Editing a minibinder against a NO VEIN C-terminal domain protein

The target is the Protein NO VEIN C-terminal domain-containing protein from Pseudomonadota.

Target sequence (possibly a single domain): MFDHECAFLIANDRADLARKIEWTSQEHGDGAGYDIRSYAPDGRERLIEVKATRGGPTTDFFLTRTEREVSLERPDAWRLYRLHDLPKTPGLFQLKPPLEVAVNLSAETWRARF

Starting binder sequence: DNASFFFAENYSEEDIEEIGTALVVALVKFAGISRKTGRELLQETIREVRRRLKGPMSSKEAQRLLELILERIEEFIRRNQ

Structure prediction before any mutation:
Amino acid sequence: MFDHECAFLIANDRADLARKIEWTSQEHGDGAGYDIRSYAPDGRERLIEVKATRGGPTTDFFLTRTEREVSLERPDAWRLYRLHDLPKTPGLFQLKPPLEVAVNLSAETWRARF
Amino acid sequence: DNASFFFAENYSEEDIEEIGTALVVALVKFAGISRKTGRELLQETIREVRRRLKGPMSSKEAQRLLELILERIEEFIRRNQ
Repeated sequence: MFDHECAFLIANDRADLARKIEWTSQEHGDGAGYDIRSYAPDGRERLIEVKATRGGPTTDFFLTRTEREVSLERPDAWRLYRLHDLPKTPGLFQLKPPLEVAVNLSAETWRARF
Repeated sequence: DNASFFFAENYSEEDIEEIGTALVVALVKFAGISRKTGRELLQETIREVRRRLKGPMSSKEAQRLLELILERIEEFIRRNQ
């Protein structure tokens, strides 16, 4: 038996059905609130945000408003992966919502409107 | 040689693929390669993970696989700069 899953899925136009991995919007930096949409084998979505740093594991990172909102609206699907000490000796950990279990959040930007 | 990836005791195929995906995304952002090239790298990485997986892995086996994937990704980035 070969590794034929790719060929089979392509032939059936559903290569992405269970393992579809999509980069989000490429243009305006208006994030969907995550970098990648993926799917578990059972079809459940995973919305993956990646925060990379050269710094150590406790180096601050920033969330956009949309990232914060999606983490609250889709806590079962949204995951943050923190990669630190890049590139030489990378370490990795995952955060699940609510993020306040693991980090302290401080608002840093205000939008002024008339 | 002290790369460390600390994970649960057993890793499913899904866990390893998701972690491999996160590695690709991080390195693409870090190296500034195009999203087209990043997508190709991601597909290659997932294909390689699926080819090597035989079921749940110990944390030691998973760490070795992820280190190999990291090396592959770095090589790919180097060749496509």

The structures and binding effects described here are all computed predictions, not experimental findings.

1. Q: Should S4I+A22F go into the affinity-maturation round? A: No; predicted binding falls far below that of the starting design, our first baseline. Binder S4, in helix 1, has no lasting contact, while A22, in helix 2, rests against target Y81. The mutant cannot be placed reliably on the target. Phenylalanine may be too big for alanine's space, though the two edits are not tested apart.

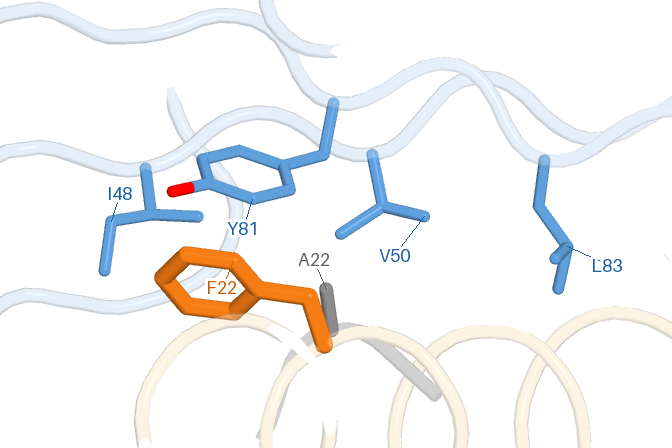
A22F beside target I48, V50, Y81 and L83, with the old side chain gray, the new one orange and target residues blue. Dashes in these pictures mark polar contacts in a single prediction; the text follows the consensus of the predictions, so the two can differ.

2. Q: Would A3F+E18K+G38R hurt how this binder sticks to the target? A: Yes, it's predicted to hurt, so the baseline stays. Binder E18, in helix 2, forms a salt bridge with target R46 and a hydrogen bond to target Y81. Binder A3 has no steady partner, and G38 only grazes target W23. No trustworthy pose emerges, but putting a positive lysine near target R46 is one plausible cause.

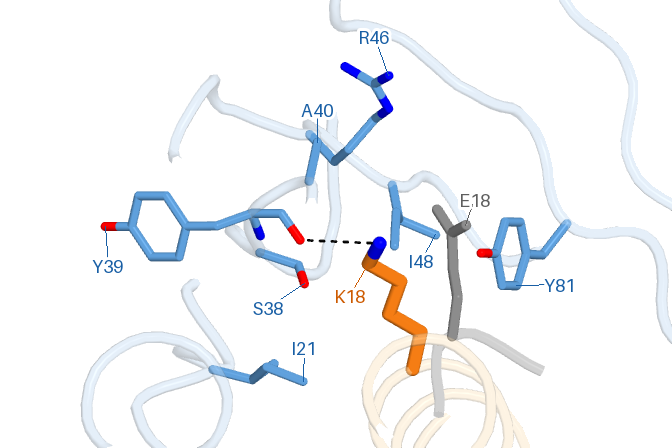
E18K among target S38, R46, I48 and Y81.

3. Q: Suppose K29R were introduced into the binder. What would happen to its binding? A: It is predicted to improve, and this mutant becomes the baseline. In helix 2, arginine keeps lysine's salt bridge with target D35 but drops its hydrogen bond to the backbone of target V50. Elsewhere, binder E14 gains a salt bridge with target K20, and some packing rearranges. Arginine's broader charged tip may suit the aspartate better.

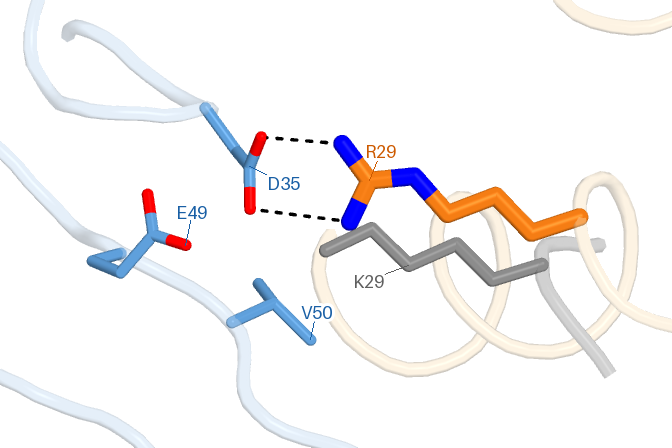
K29R near target D35, E49 and V50.

4. Q: Briefly: A22K+V25R+R51N and binding? A: A severe predicted loss, so the edits are dropped. In the baseline, binder V25 nestles among target W23, D35, I36 and V50, while A22 skims target I36, V50, Y81 and L83. Binder R51 makes no regular contact. The mutant has no dependable pose, perhaps because two long, charged side chains on helix 2 face a largely hydrophobic surface.

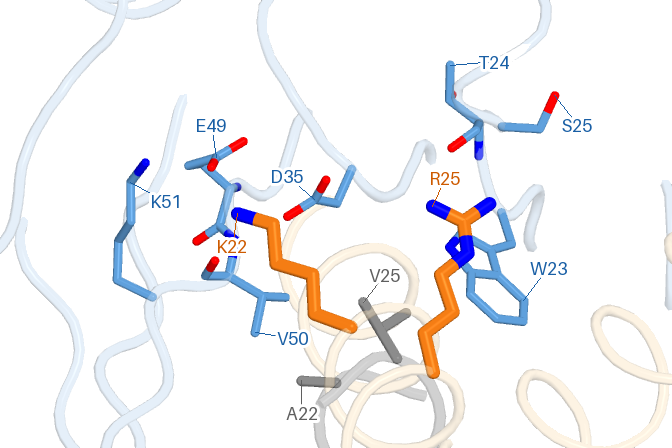
V25R and A22K, laid onto the earlier design's pose, near target W23, D35 and V50.

5. Q: Should N2Q+A22E go into the affinity-maturation round? A: No; the pair greatly undermines modelled binding. Binder N2, in a loop, lies against target K96 and V101 in the baseline, but the mutant's contacts are uncertain. Aromatic, positive and negative replacements for binder A22 have each accompanied large losses. That suggests the position needs a small side chain, although every case includes other edits.

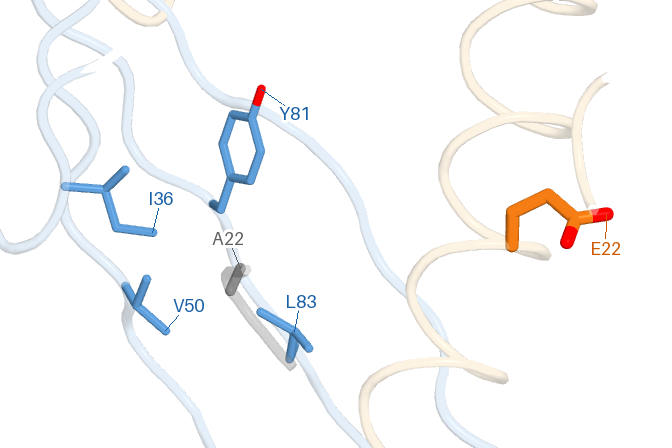
A22E, laid onto the earlier design's pose, beside target I36, V50, Y81 and L83.

6. Q: Would E14Q+E18A hurt how this binder sticks? A: No, it is expected to help, and both helix 2 edits join the baseline. Binder position 14 gives up its salt bridge with target K20 and lies along target Y39, A40 and P41. Position 18 loses its salt bridge with target R46 and its hydrogen bonds, but still touches target Y81. Binder F6 gains a backbone hydrogen bond to target L92. Perhaps the glutamates' bonds do not repay the cost of shedding water, though either edit could carry the gain.

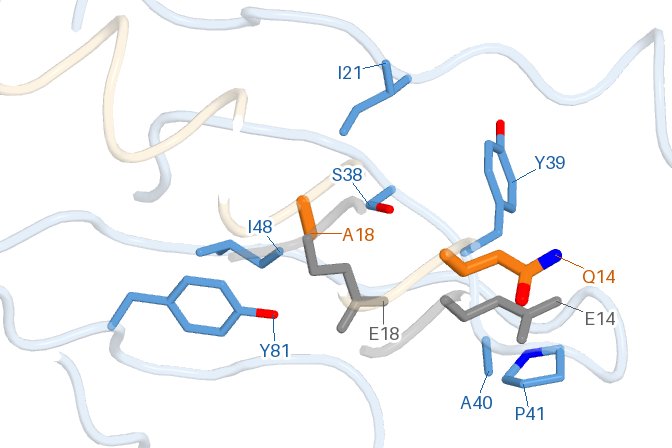
E18A and E14Q near target Y39, A40, P41 and Y81.

7. Q: Suppose Q43R were introduced. What would happen to binding? A: The prediction is little change at all, and the baseline keeps Q43. Neither glutamine nor arginine holds a steady contact from this helix 3 position, which probably explains why the added charge matters so little.

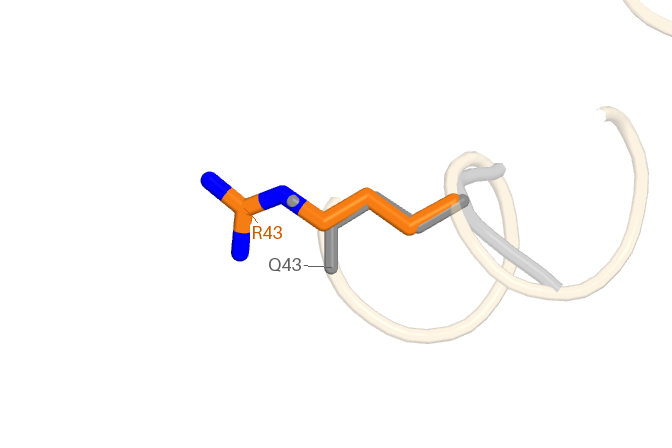
Q43R, with no target residue close enough to be drawn.

8. Q: Briefly: F5P+A26R and binding? A: Predicted binding is badly impaired, and the baseline stands. Binder F5, in helix 1, leans on target L92, while A26, in helix 2, brushes target V50, A52 and L86. The mutant finds no convincing pose. Proline could distort the backbone as well as remove an aromatic contact, and arginine could overcrowd a tight, nonpolar spot.

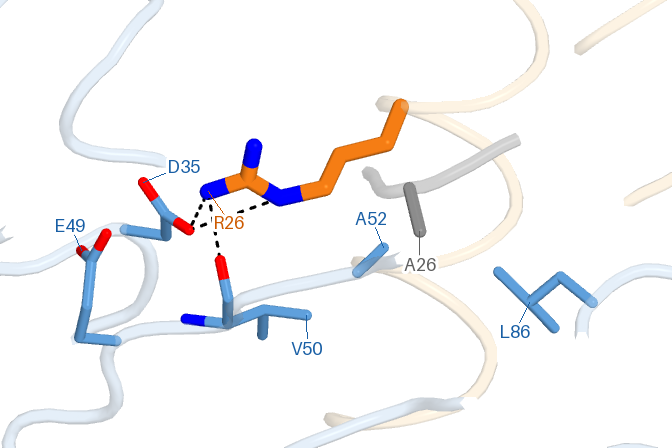
A26R near target D35, V50, A52 and L86.

9. Q: Should F7N+R35K+Q43R go into the affinity-maturation round? A: No; computed binding drops sharply. Binder F7, in helix 1, sits against target Y81, L92, F93 and Q94, and asparagine keeps none of these contacts. Binder S4 also loses its backbone hydrogen bonds to target P90 and L92. Since K35 preserves arginine's contacts with target Q26, and Q43R alone is neutral, the missing aromatic ring is the likeliest cause.

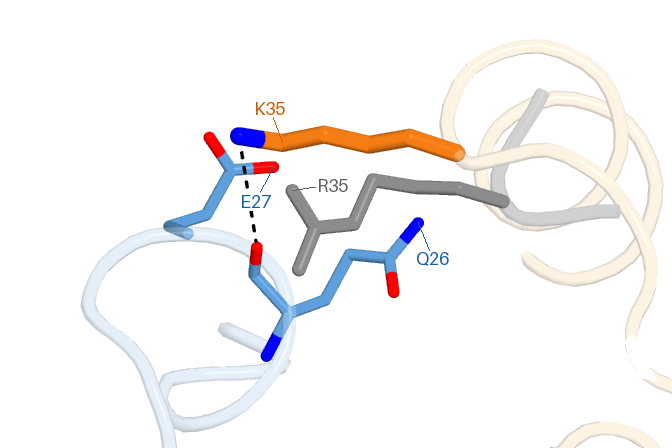
R35K beside target Q26 and E27.

10. Q: Would A18M+E74Y hurt how this binder sticks? A: Yes, it's predicted to hurt, and neither edit is kept. Binder M18 reaches target S38, R46 and I48 in place of alanine's contact with Y81. In helix 4, Y74 turns a faint touch on target P87 into packing and a hydrogen bond. Meanwhile, binder Q14 loses target Y39, binder I46 loses target I21, and binder R50 approaches the like-charged target R19. These disturbances may outweigh the new contacts.

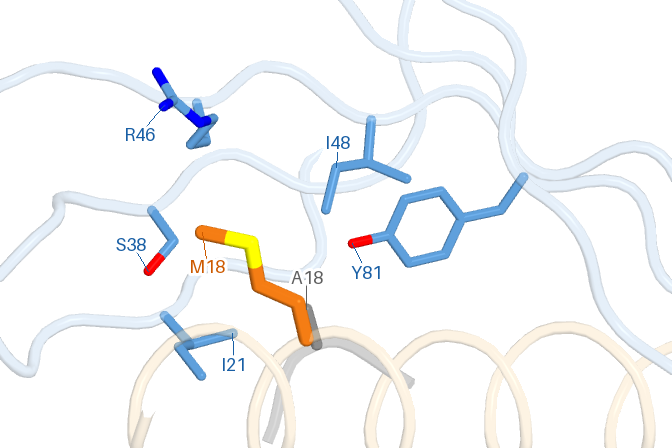
A18M among target S38, R46, I48 and Y81.

11. Q: Suppose A3G+L27Q+F30L were introduced. What would happen to binding? A: It is predicted to weaken greatly, so the baseline holds. There, binder A3 touches target P90, L27 meets target P87, and F30 covers target A52, T53, R54 and L86. The mutant's placement is unclear. A polar residue at 27 and a smaller one at 30 may erode helix 2's packing, while glycine may loosen helix 1.

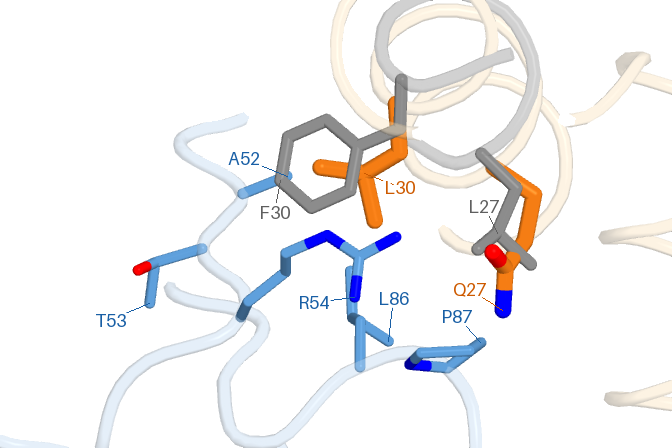
F30L and L27Q near target A52, T53, R54, L86 and P87.

12. Q: Briefly: S4T+L23M and binding? A: The pair impairs modelled binding and is set aside. Binder T4 retains serine's backbone hydrogen bonds to target P90 and L92, but M23, in helix 2, only grazes target L83, where leucine makes firm contact. Binder F7 also loses target Y81, although F6 gains packing nearby. Leucine's branched shape may fit better, but this mutant cannot separate the two edits.

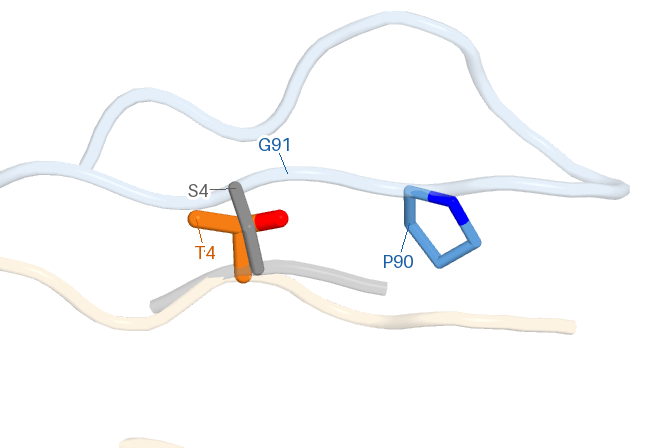
S4T beside target P90 and G91.

13. Q: Should A26E+R29K+E74L go into the affinity-maturation round? A: No; predicted binding is far weaker. Binder E26 brings a negative charge close to target D35, and K29 holds neither arginine's salt bridge to that aspartate nor its hydrogen bond to target S25. The pose shifts, with binder L74 meeting target P90. Lysine makes the same bridge in the starting design, so repulsion from E26 is the stronger suspect.

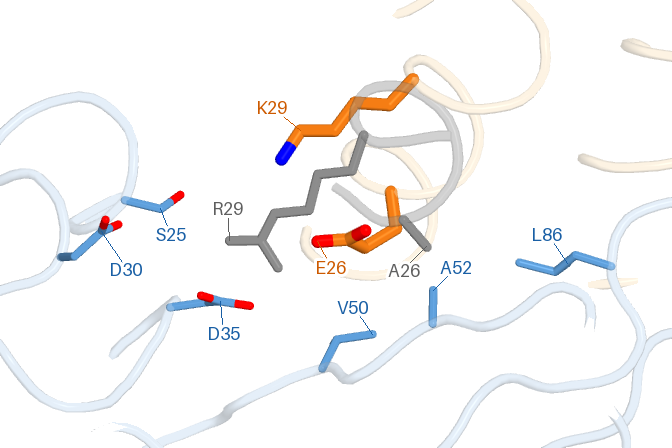
A26E and R29K near target S25, D35 and V50.

14. Q: Would F7N+Q14I hurt how this binder sticks? A: Yes, it's predicted to hurt a great deal, and the baseline is unchanged. Binder position 7 again loses its contacts. The binder shifts, and position 14 leaves target Y39, A40 and P41 for target R14, L17 and A18. A second large loss involving F7N supports the ring's role as an anchor, though Q14I may contribute.

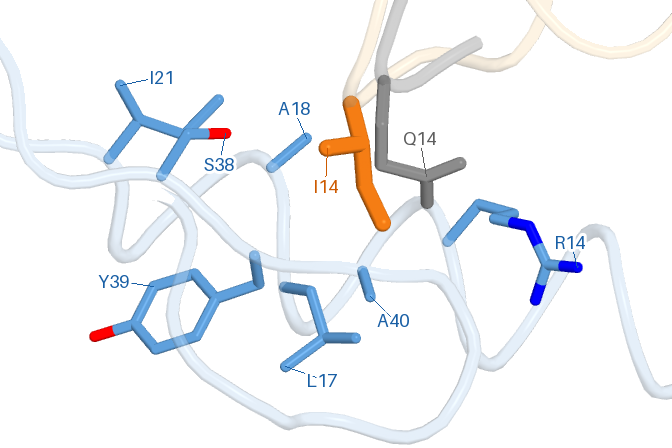
Q14I with target R14, L17, A18, Y39 and A40.

15. Q: Suppose S4R+T21A+L27Y were introduced. What would happen to binding? A: It is expected to improve, and all three edits enter the baseline. In helix 2, Y27 keeps leucine's contact with target P87, hydrogen-bonds to that residue's backbone and also reaches target L86. Binder A21 retains target I36 but lets go of target I21, while R4 loses serine's backbone bonds and has no steady partner. Tyrosine's ring and hydroxyl offer a plausible explanation, but no mutant isolates them.

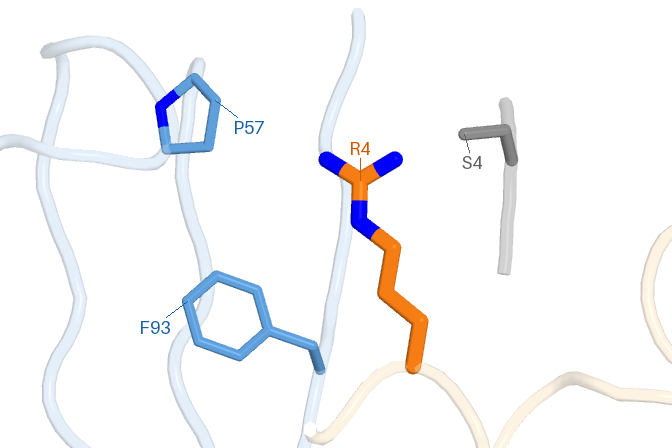
S4R, with the old binder laid onto the new pose, and target P57 and F93.

16. Q: Briefly: A3V+F6V and binding? A: No real effect is predicted, so these helix 1 edits are left out. Binder V3 touches target P90, where alanine has no lasting contact, and V6 forms a backbone hydrogen bond with target L92, which phenylalanine only brushes. The contacts do not explain why these additions bring no gain.

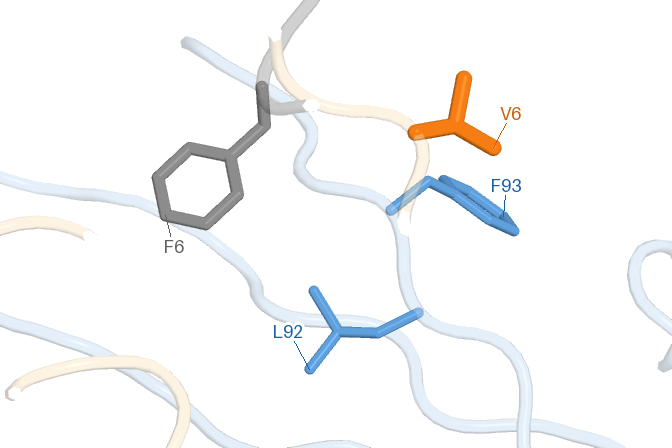
F6V, with the old binder laid onto the new pose, near target L92 and F93.

The best design overall is mutant 15, which carries S4R+E14Q+E18A+T21A+L27Y+K29R and is predicted to bind far better than the start.

Final binder sequence: DNARFFFAENYSEQDIEAIGAALVVAYVRFAGISRKTGRELLQETIREVRRRLKGPMSSKEAQRLLELILERIEEFIRRNQ

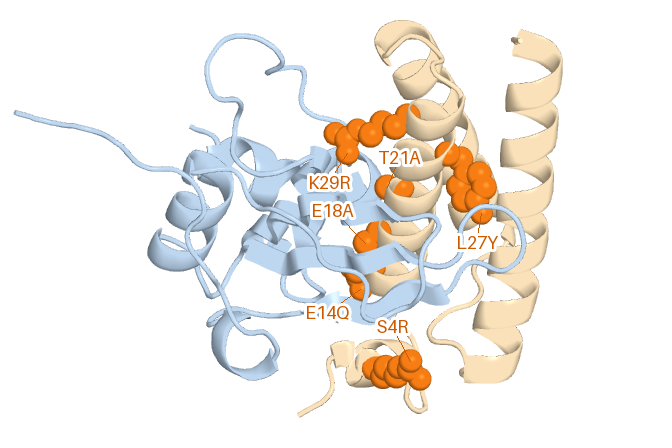
The whole final complex, with the target pale blue, the binder pale orange and side chains that differ from the start as orange spheres.

What does this target want from a binder? The predictions favor a largely hydrophobic face on helix 2. Binder V25 sits among target W23, I36 and V50, L23 meets target L83, and the aromatic Y27 and F30 flank target L86. Arginine at 29, paired with target D35, is the only improvement shown by a single edit. Neutral Q14 and small A18 are favored as a pair. Outside this helix, the ring of binder F7 appears to anchor on target L92 and F93, while R35, R39 and L42 in helix 3 gather around target W23.

The predictions argue against large or charged side chains at binder positions 22 and 26, especially an acid near target D35, and against trading F7 for a small polar residue, though these lessons all come from combined edits. They also caution against chasing contacts for their own sake: modelled binding can improve as salt bridges disappear, and stay flat as hydrogen bonds form.